Engineer: The target is 8-oxo-dGTP diphosphatase from Candidatus Bathyarchaeota archaeon, possibly one domain of it.

Target sequence: MPSTVPIPMITVAGGIIQKDDKILIAQRHRDDTHGLKWEFPGGTLKPDECGEDGVVREIMEELGIVVDVVCYYGSYTEPPLRILYYLLRYVSGEIRLTEHEQANWITKDELLDYDLLSGDLIIAQNLLSHPKNPLSR

Starting binder, a 92-residue minibinder: SQRERLEELRAEVEQMARLIEEEAREHPDADAFNFAIGRDDTEEEKAFITRAVRALLGDRFDLEIGPVTLPDLLSPDGAPRPRFGVIARPKQ

Computed backbone of the complex, before any changes:
């Protein structure tokens, strides 16, 4: 149905979590939508929650680790889904999986060895090819 | 009809362009704004999307536009499907 009214967006925040020269990726639970695909961990924002607070909250809930927000990296939109991606720095904690099958600390060069979800795949490709590579300090 | 399909695609591109311009204003140092639009589009529909995206975003963004195959995040089975992908990077 054509409409001049915008489609409501569901906003998700994802975290590109950095620890030294590695980033964290997590494998979705087999029973979840897109089970066993790999992703940058995160989740749906609560009403009135900003992306920075939401991604930090979701990381603690899903992985049990403390992270700091470094900056906004970019986005992927596939209506009605809008995914905001943040560069995050690992601070502390041991990974404790509550929602995922497994999680791996990998180098950026290993990203495309994993079966990533669509938005995360595009973001991973951007990380590998863009001059403003956050992992190239 | 084809006319109705093109009107739907125009509305999607316009919505995406508004969201991207808002995001770029809020995040001037962001790397890129990426989106997928359409599904199983004909060559005419792909050409239409390309022209619409360039018309709405080309003055402010460097654009990479083309077909991609992506898991359908909203379908129950998530099977890979052809989509039309856009990467918009703010111009310097």
């Amino acid at each position: 149905m054509p409409s001049t009214v915008p489609i409501p967006m569901i906003t998700v925040a994802g975290g590109i979590i950095q620890k030294d020269d590695k980033i964290l990726i997590a494998q979705r639970h087999r029973d979840d939508t897109h089970g066993l695909k790999w992703e940058f961990p995160g989740g749906t924002l609560k009403p009135d929650e900003c992306g920075e607070d939401g991604v930090v909250r979701e990381i603690m809930e899903e992985l049990g680790i403390v992270v700091d927000v470094v900056c906004y990296y970019g986005s992927y939109t596939e209506p009605p889904l809008r995914i905001l991606y943040y560069l995050l720095r690992y601070v502390s904690g041991e990974i404790r999986l509550t929602e995922h099958e497994q999680a791996n600390w990998i180098t950026k060069d290993e990203l495309l060895d994993y079966d990533l979800l669509s938005g995360d795949l595009i973001i991973a490709q951007n990380l590998l090819s863009h001059p403003k590579n956050p992992l190239s300090r | 009809s084809q006319r109705e399909r093109l009107e739907e695609l125009r509305a999607e591109v316009e919505q995406m362009a508004r969201l991207i311009e808002e995001e770029a204003r809020e995040h001037p140092d962001a790397d890129a704004f990426n989106f997928a639009i359409g599904r199983d589009d004909t060559e005419e529909e792909k050409a239409f999307i390309t022209r619409a995206v360039r018309a709405l975003l080309g003055d402010r963004f460097d654009l990479e536009i083309g077909p991609v195959t992506l898991p359908d995040l909203l379908s129950p089975d998530g099977a890979p499907r052809p989509r039309f992908g856009v990467i918009a990077r703010p111009k310097q």

Every structure and every binding effect discussed here is computed, and none has been measured. What's the verdict on F35A + L73R + L74Y + G78T?

Analyst: Unfavourable, with much weaker predicted binding, so the starting design stays the current lead. There, strand residue F35 rests against the target's T77. In the loop, L73 nestles against the target's E78, L81 and L117, its backbone hydrogen-bonding to H34 and E78, while L74 covers P80 and G78 skims H34. The model can't place this variant reliably, so its new contacts are unknown. L73R may hurt by putting a charge beside the greasy L81 and L117, but four mutations came together and none can be singled out.

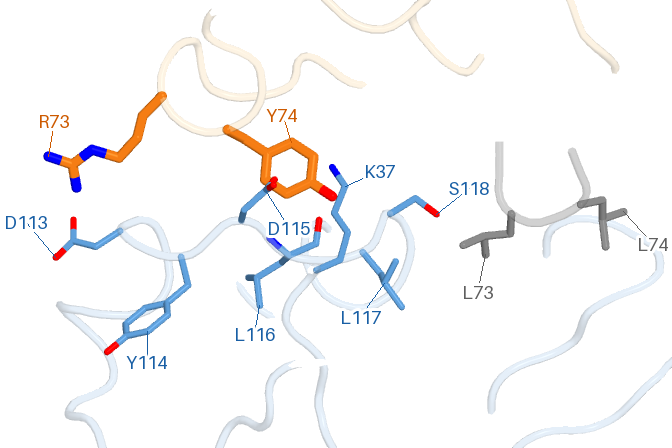
Close-up of L73R and L74Y laid onto the earlier design's pose, with old side chains gray, new ones orange and target residues blue, including K37, L117 and S118. Throughout, dashed lines are the polar contacts of just the one model drawn; only those that persist from model to model count as bonds in the text.

Engineer: Does the E23R + H27Q + A32E + L70I variant gain or lose affinity compared with the current lead?

Analyst: It loses a great deal of affinity, by prediction, and the lead stands. On helix 1, E23 hydrogen-bonds to the target's S75 and forms a salt bridge with its R82. H27, in the loop that follows, lies against Y72. A32 pairs backbone to backbone with S75, and L70, on strand 2, sits against Y76, S118 and I122. Again the variant has no dependable pose. E23R probably sets two positive charges against each other, at 23 and the target's R82, though the group doesn't isolate that effect.

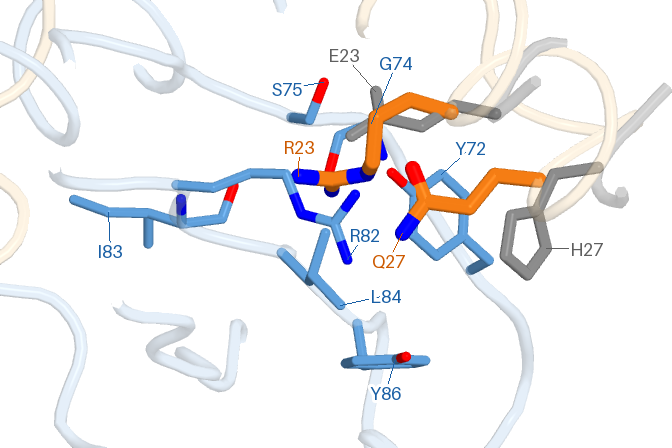
Close-up of E23R and H27Q laid onto the earlier design's pose, with the target's Y72, S75 and R82 among the residues drawn.

Engineer: Does E8L + N34Q + P71I + R89D strengthen how the binder holds onto the target?

Analyst: No, binding is predicted to get much weaker, and the lead is unchanged. N34, in the middle of strand 1, is busy: its side chain hydrogen-bonds to the target's N126 and to the backbone of S75, it touches Y76 and I122, and its own backbone pairs with S75 and T77. P71 sits against S118, R89 hydrogen-bonds to H130, and E8 has no lasting contact. The new arrangement can't be modelled with confidence. Glutamine keeps asparagine's amide but is longer, so it may not fit the same space. The other three mutations could matter just as much.

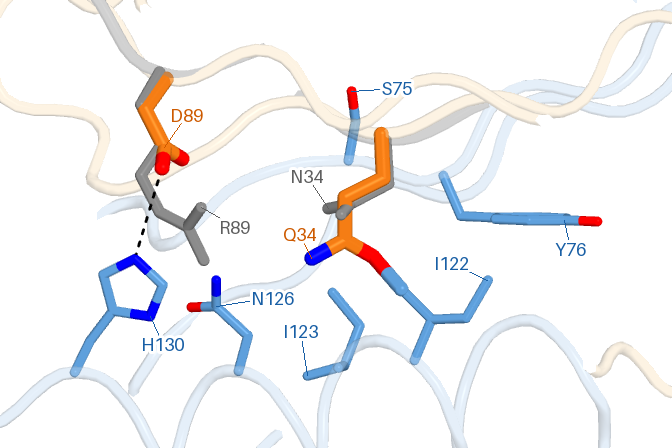
Close-up of N34Q and R89D, with the target's S75, Y76, I122, N126 and H130 among the residues drawn.

Engineer: What's the verdict on F33M?

Analyst: Unfavourable, with weaker predicted binding; the lead is kept. F33, on strand 1, lies against the target's Y72, whereas M33 only grazes S75. Elsewhere, A36 picks up contact with the target's E78 and L73 gives up its own. As this is a single mutation, the drop belongs to it, and the likely reason is the loss of an aromatic contact with Y72.

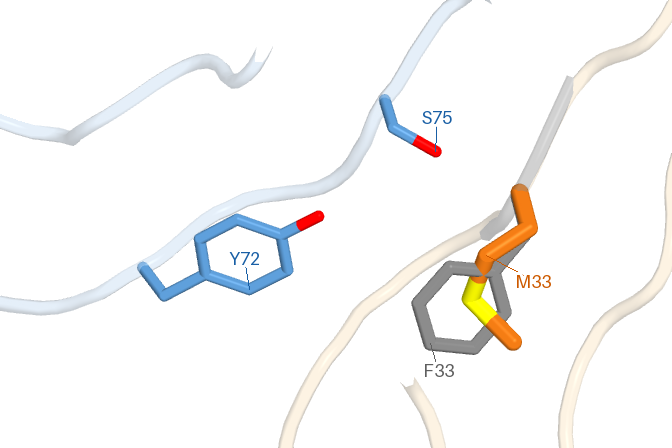
Close-up of F33M beside the target's Y72 and S75.

Engineer: Does the E8Q + E23Q + A30V + A32F variant gain or lose affinity compared with the current lead?

Analyst: It loses affinity, and the predicted loss is large, so nothing is carried forward. E23 holds the target's S75 and R82, A30 leans on Y72 from the loop before strand 1, and A32 makes its backbone pairing with S75. E8 is away from any stable contact. No trustworthy pose emerges for the variant. Glutamine at 23 has no charge, so it can't keep the salt bridge with R82, which may be part of the cost. A30V and A32F can't be judged separately here.

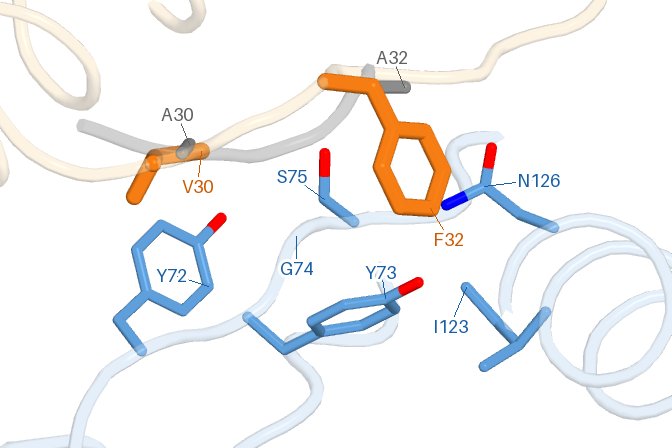
Close-up of A32F and A30V, with the target's Y72, Y73, S75 and N126 among the residues drawn.

Engineer: Does Q15I + A36H strengthen how the binder holds onto the target?

Analyst: No, binding is predicted to get much weaker, and the lead stays put. Q15, on helix 1, hydrogen-bonds through its side chain to the backbone of the target's I7. A36, on strand 1, rests against Y76 while its backbone pairs with T77. The model finds no reliable placement for the pair of changes. Histidine is larger and more polar than alanine, so it may suit the spot beside Y76 poorly, but Q15I could equally be responsible.

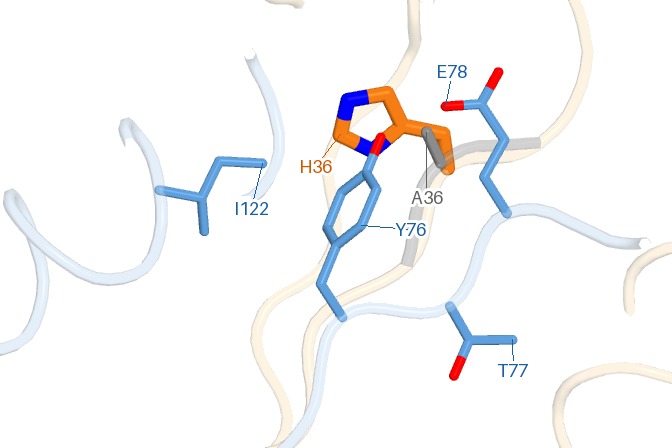
Close-up of A36H, with the target's Y76, T77, E78 and I122.

Engineer: What's the verdict on P71Y?

Analyst: Favourable: predicted binding improves, and P71Y becomes part of the current lead. P71, in the loop after strand 2, only leans on the target's S118. Y71 hydrogen-bonds to K37 and lies along it, and its backbone bonds to S118. Next door, the backbone of D72 gains a hydrogen bond to H34, while R83 loses some contact with E78. The gain probably comes from a larger side chain, able to reach K37 where proline couldn't.

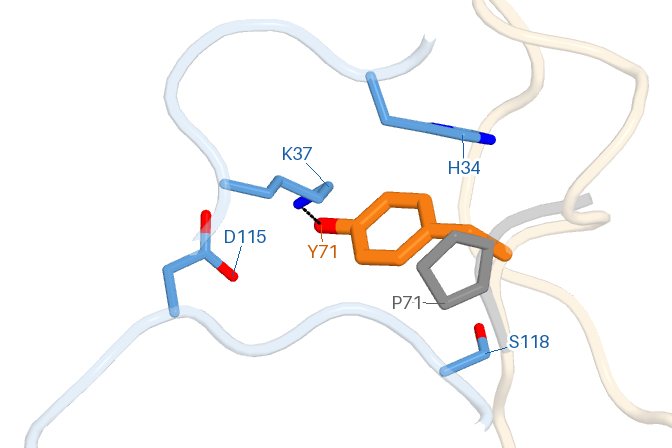
Close-up of P71Y, with the target's H34, K37, D115 and S118.

Engineer: Does the A32H variant gain or lose affinity compared with the current lead?

Analyst: It loses affinity, by prediction, and is not kept. A32 contributes only its backbone pairing with the target's S75. H32 keeps that pairing, touches Y73 and N126, and hydrogen-bonds to N126. But N34 loses its own hydrogen bond to N126, and L73 comes away from E78. The new polar side chain seems to compete with N34 for the same partner, giving a swap instead of a gain.

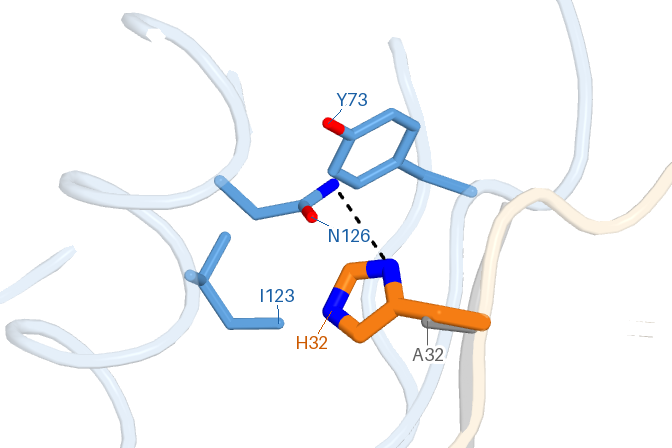
Close-up of A32H, with the target's Y73, I123 and N126.

Engineer: Does Y71F strengthen how the binder holds onto the target?

Analyst: No, binding is predicted to stay roughly where it was, and the lead keeps Y71. Without tyrosine's hydroxyl, F71 can't hydrogen-bond to the target's K37. It still lies against K37, now also touches H34, L117 and S118, and keeps the backbone bond to S118. L74 loses contact with L81. The hydroxyl's bond to K37 therefore seems to add little.

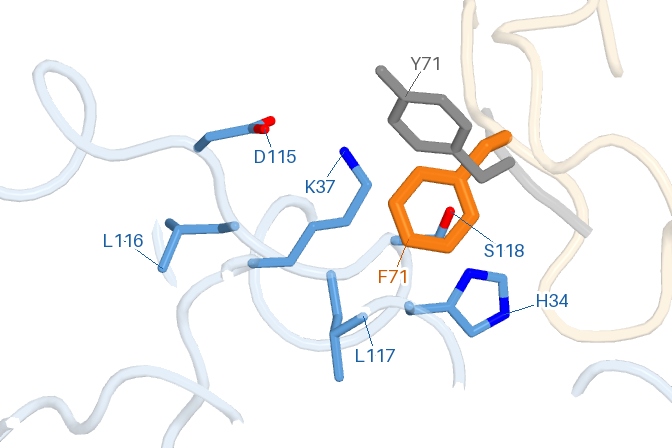
Close-up of Y71F, with the target's H34, K37, L117 and S118 among the residues drawn.

Engineer: What's the verdict on Y71T?

Analyst: Neutral. Predicted binding is about unchanged, so Y71 remains. T71 is much smaller and gives up both the hydrogen bond to the target's K37 and the contact along it. Only the backbone bond to S118 survives. The contacts don't explain why so large a trim costs so little, but this loop position looks tolerant.

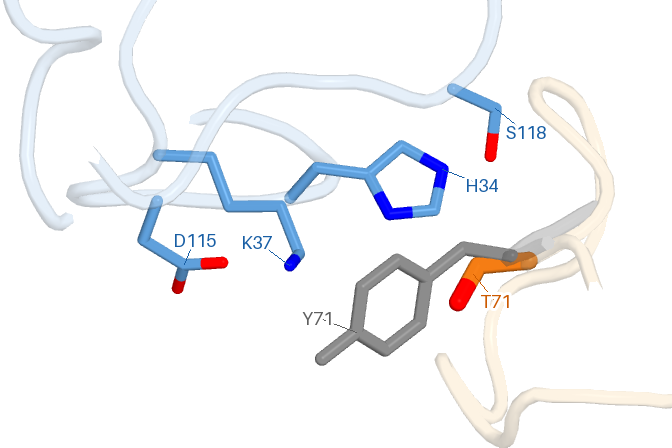
Close-up of Y71T, with the target's H34, K37, D115 and S118.

Engineer: Does the F33I + A36V variant gain or lose affinity compared with the current lead?

Analyst: It gains affinity, by prediction, and both mutations are carried forward. In the lead that includes Y71, F33 merely brushes the target's Y72 and S75, so there is less to lose here than there was with F33M. I33 brushes S75 alone. V36 stays against Y76 and keeps its backbone pairing with T77. Farther away, E23 gains a hydrogen bond to Y72, A32 meets N126 and F35 meets P79. Against that, Q15 loses its bond to I7, L19 its contact with M9, and L73 its contact with E78. Valine's extra apolar bulk against Y76 may help, but the two mutations aren't separated.

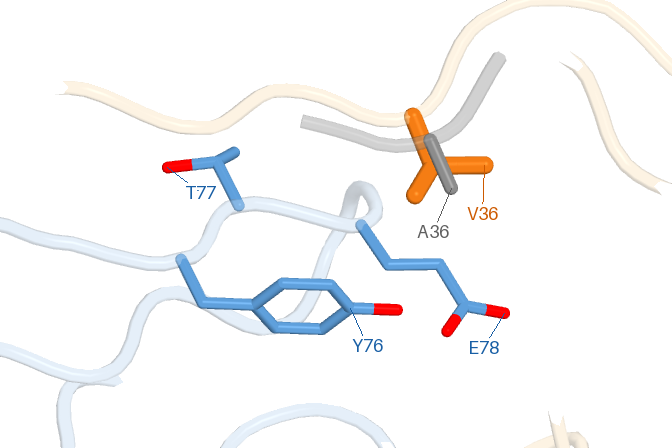
Close-up of A36V, with the target's Y76, T77 and E78.

Engineer: Does A32H + R83Y strengthen how the binder holds onto the target?

Analyst: No, binding is predicted to get weaker, and the lead is unchanged. H32 keeps the backbone pairing with the target's Y73 and S75, stays near N126 and adds a hydrogen bond to Y73. R83, on strand 3, has a salt bridge with E78, which Y83 replaces with a hydrogen bond. D31 also loses its hydrogen bond to H130. Giving up a pair of opposite charges may outweigh what H32 adds, though the variant can't divide the blame.

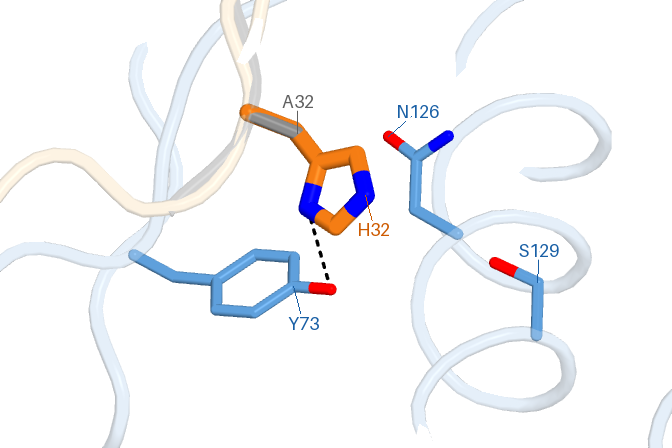
Close-up of A32H, with the target's Y73, N126 and S129.

Engineer: What's the verdict on A30V + A32H + V53T + P80L?

Analyst: Favourable: predicted binding improves, and all four mutations enter the current lead. V30 stays against the target's Y72, as A30 did. H32 hydrogen-bonds to Y73, holds its backbone pairing with S75 and touches N126 and H130, while N34 keeps its bond to N126. Positions 53, on helix 2, and 80, in a loop, have no lasting contact before or after. V30 may help by offering Y72 a larger apolar surface. Still, A32H lowered predicted binding alone in an earlier lead, so its value seems to depend on its surroundings, and no single mutation earns the credit.

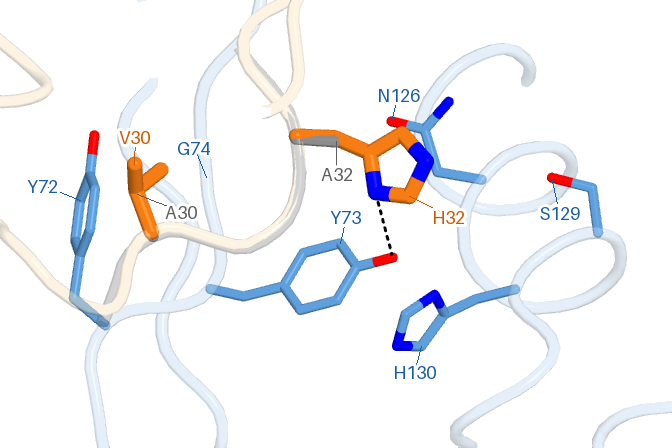
Close-up of A32H and A30V, with the target's Y72, Y73, N126 and H130 among the residues drawn.

Engineer: Does the E23L + V30F + H32F + N34H variant gain or lose affinity compared with the current lead?

Analyst: It loses affinity, with a large predicted drop, and the lead stays. Four working positions change at once. E23 hydrogen-bonds to the target's Y72 and S75 and pairs with R82. V30 covers Y72, H32 reaches Y73, N126 and H130, and N34 bonds to N126 and S75. The variant's pose is too uncertain to read. Leucine can't form E23's salt bridge, which is one plausible cost among several.

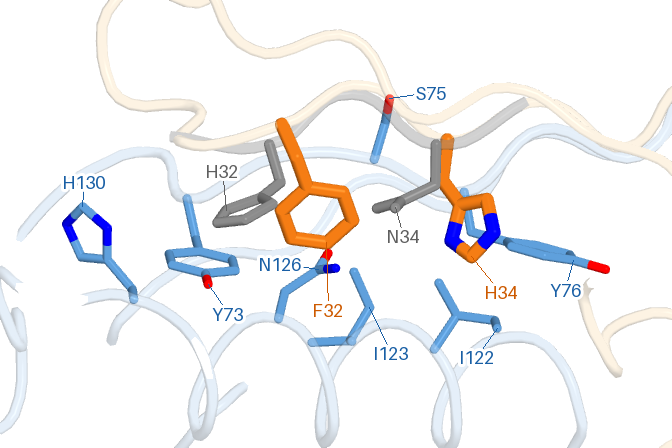
Close-up of N34H and H32F laid onto the earlier design's pose, with the target's Y73, S75, Y76 and N126 among the residues drawn.

Engineer: Does V30H + D31Y strengthen how the binder holds onto the target?

Analyst: No, binding is predicted to get much weaker, and neither mutation is kept. Yet the local picture looks healthy. H30 still lies against the target's Y72, and Y31 keeps D31's backbone pairing and contact with Y73 while adding P134. Farther off, Y71 gains a hydrogen bond to D115 but leaves H34 and L117, and L73's backbone loses its bond to E78. These contacts don't account for so large a fall.

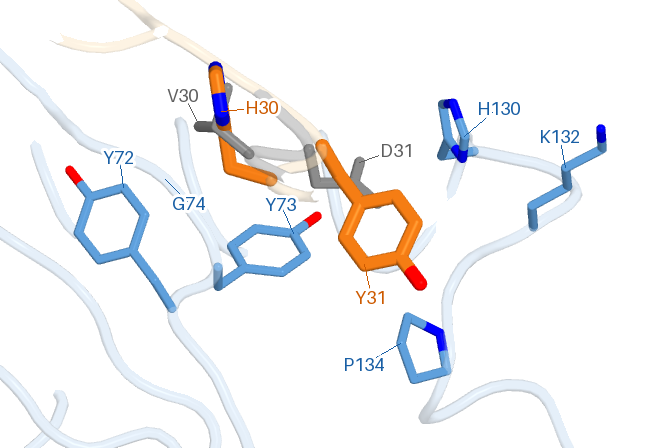
Close-up of D31Y and V30H, with the target's Y72, Y73, H130 and P134 among the residues drawn.

Engineer: What's the verdict on Y71N + G78Y?

Analyst: Neutral. Predicted binding is about the same, and the lead keeps Y71 and G78. In this lead Y71 lies against the target's H34, K37 and L117, with a backbone bond to S118; N71 just skims K37 and S118. Y78 settles against H34, which G78 hardly reached, and R83 touches E78. In exchange, D72 loses its backbone bond to H34, and L73 loses contact with Y76 and its backbone bond to E78. The new aromatic contact at H34 may offset some of those losses.

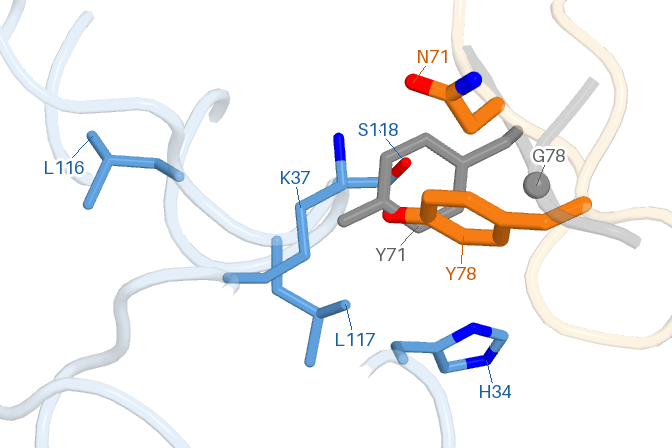
Close-up of Y71N and G78Y, with the target's H34, K37, L117 and S118 among the residues drawn.

Engineer: Does the V68L variant gain or lose affinity compared with the current lead?

Analyst: Neither; predicted affinity is conserved, and V68 stays. This strand 2 residue only skims the target's I122, and leucine does the same. L73's backbone bond to E78 and L74's contact with L81 disappear without a visible penalty. Exchanging one apolar side chain for another at such a light contact probably changes little.

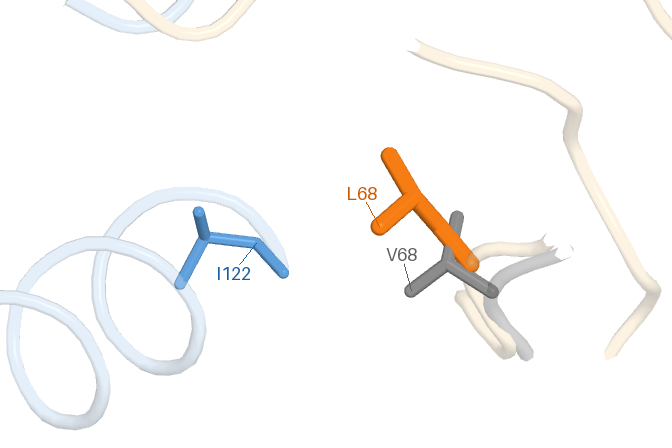
Close-up of V68L beside the target's I122.

Engineer: Does L19F strengthen how the binder holds onto the target?

Analyst: No, binding is predicted to get weaker, so L19 is retained. L19, on helix 1, hardly meets the target's M9, while F19 lies against M9, T77 and R82. H32 also gains a backbone pairing with Y73, and Y71 a hydrogen bond to K37. Y71 loses H34 and L117, however, and L73 its backbone bond to E78. The contacts don't settle why the result is worse; the bulkier ring may be crowded.

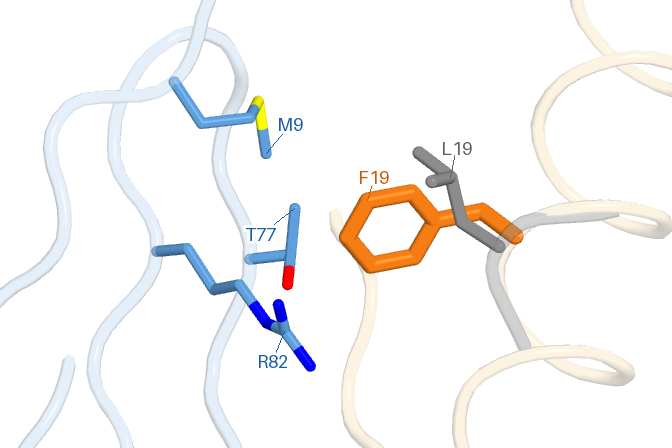
Close-up of L19F, with the target's M9, T77 and R82.

Engineer: What's the verdict on R18Q + E23A + Y71K + I87F?

Analyst: Unfavourable, with much weaker predicted binding, and the lead stands. The whole binder shifts on the target. A23 keeps contact with Y72 but loses E23's hydrogen bonds and its salt bridge with R82. K71 makes no lasting contact, and Q18 loses R18's light touch on T4. F87 does reach H130, and strand 1 gains backbone pairings from N34 to Y73 and from V36 to S75, but V30 leaves Y72 and D31 leaves Y73. K71 would bring a positive charge towards the target's K37, which may help push the loop away. The four effects can't be separated.

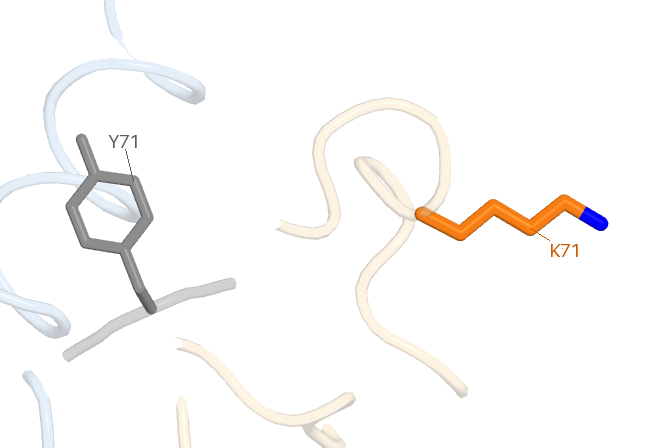
Close-up of Y71K, with the old binder laid onto the new pose and no target residue close enough to be drawn.

Engineer: Which design comes out best overall?

Analyst: The variant that brought in A30V + A32H + V53T + P80L, on top of P71Y and F33I + A36V. Its predicted binding is far better than the starting design's.

Final sequence: SQRERLEELRAEVEQMARLIEEEAREHPDVDHINFVIGRDDTEEEKAFITRATRALLGDRFDLEIGPVTLYDLLSPDGALRPRFGVIARPKQ

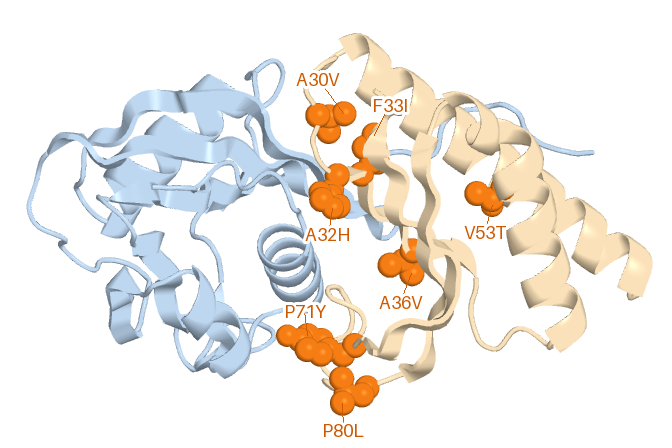
The whole final complex, with the target pale blue, the binder pale orange and the side chains that differ from the start shown as orange spheres.

Engineer: So what does this target want from a binder?

Analyst: The predictions favor a strand, binder residues 31 to 36, paired backbone to backbone with the target's Y73, S75 and T77. Within it, N34 suits the polar N126, and both replacements, glutamine and histidine, appear only in groups that fare much worse. Position 36 favors a small apolar side chain against Y76; valine is in a winning pair, histidine in a losing one. Position 30 can take valine against Y72. Histidine at 32 depends on context, and phenylalanine there appears only in failing groups.

On helix 1, an acidic residue at 23 suits the target's R82. Arginine, glutamine, leucine and alanine all sit in much weaker groups, which is suggestive but never isolated. Position 19 is better left as leucine than enlarged to phenylalanine.

In the loop, apolar L73 and L74 suit L81, L117 and P80, and the one group replacing them does badly. Position 71 gains from replacing proline with tyrosine, yet phenylalanine and threonine do about as well, so its exact side chain matters less. Lysine there, near the target's K37, is best avoided, though it too was tried only in a group.

The broader lesson is to keep the strand pairing, match charges and be wary of bulk. Added contacts alone don't guarantee better predicted binding, as L19F shows.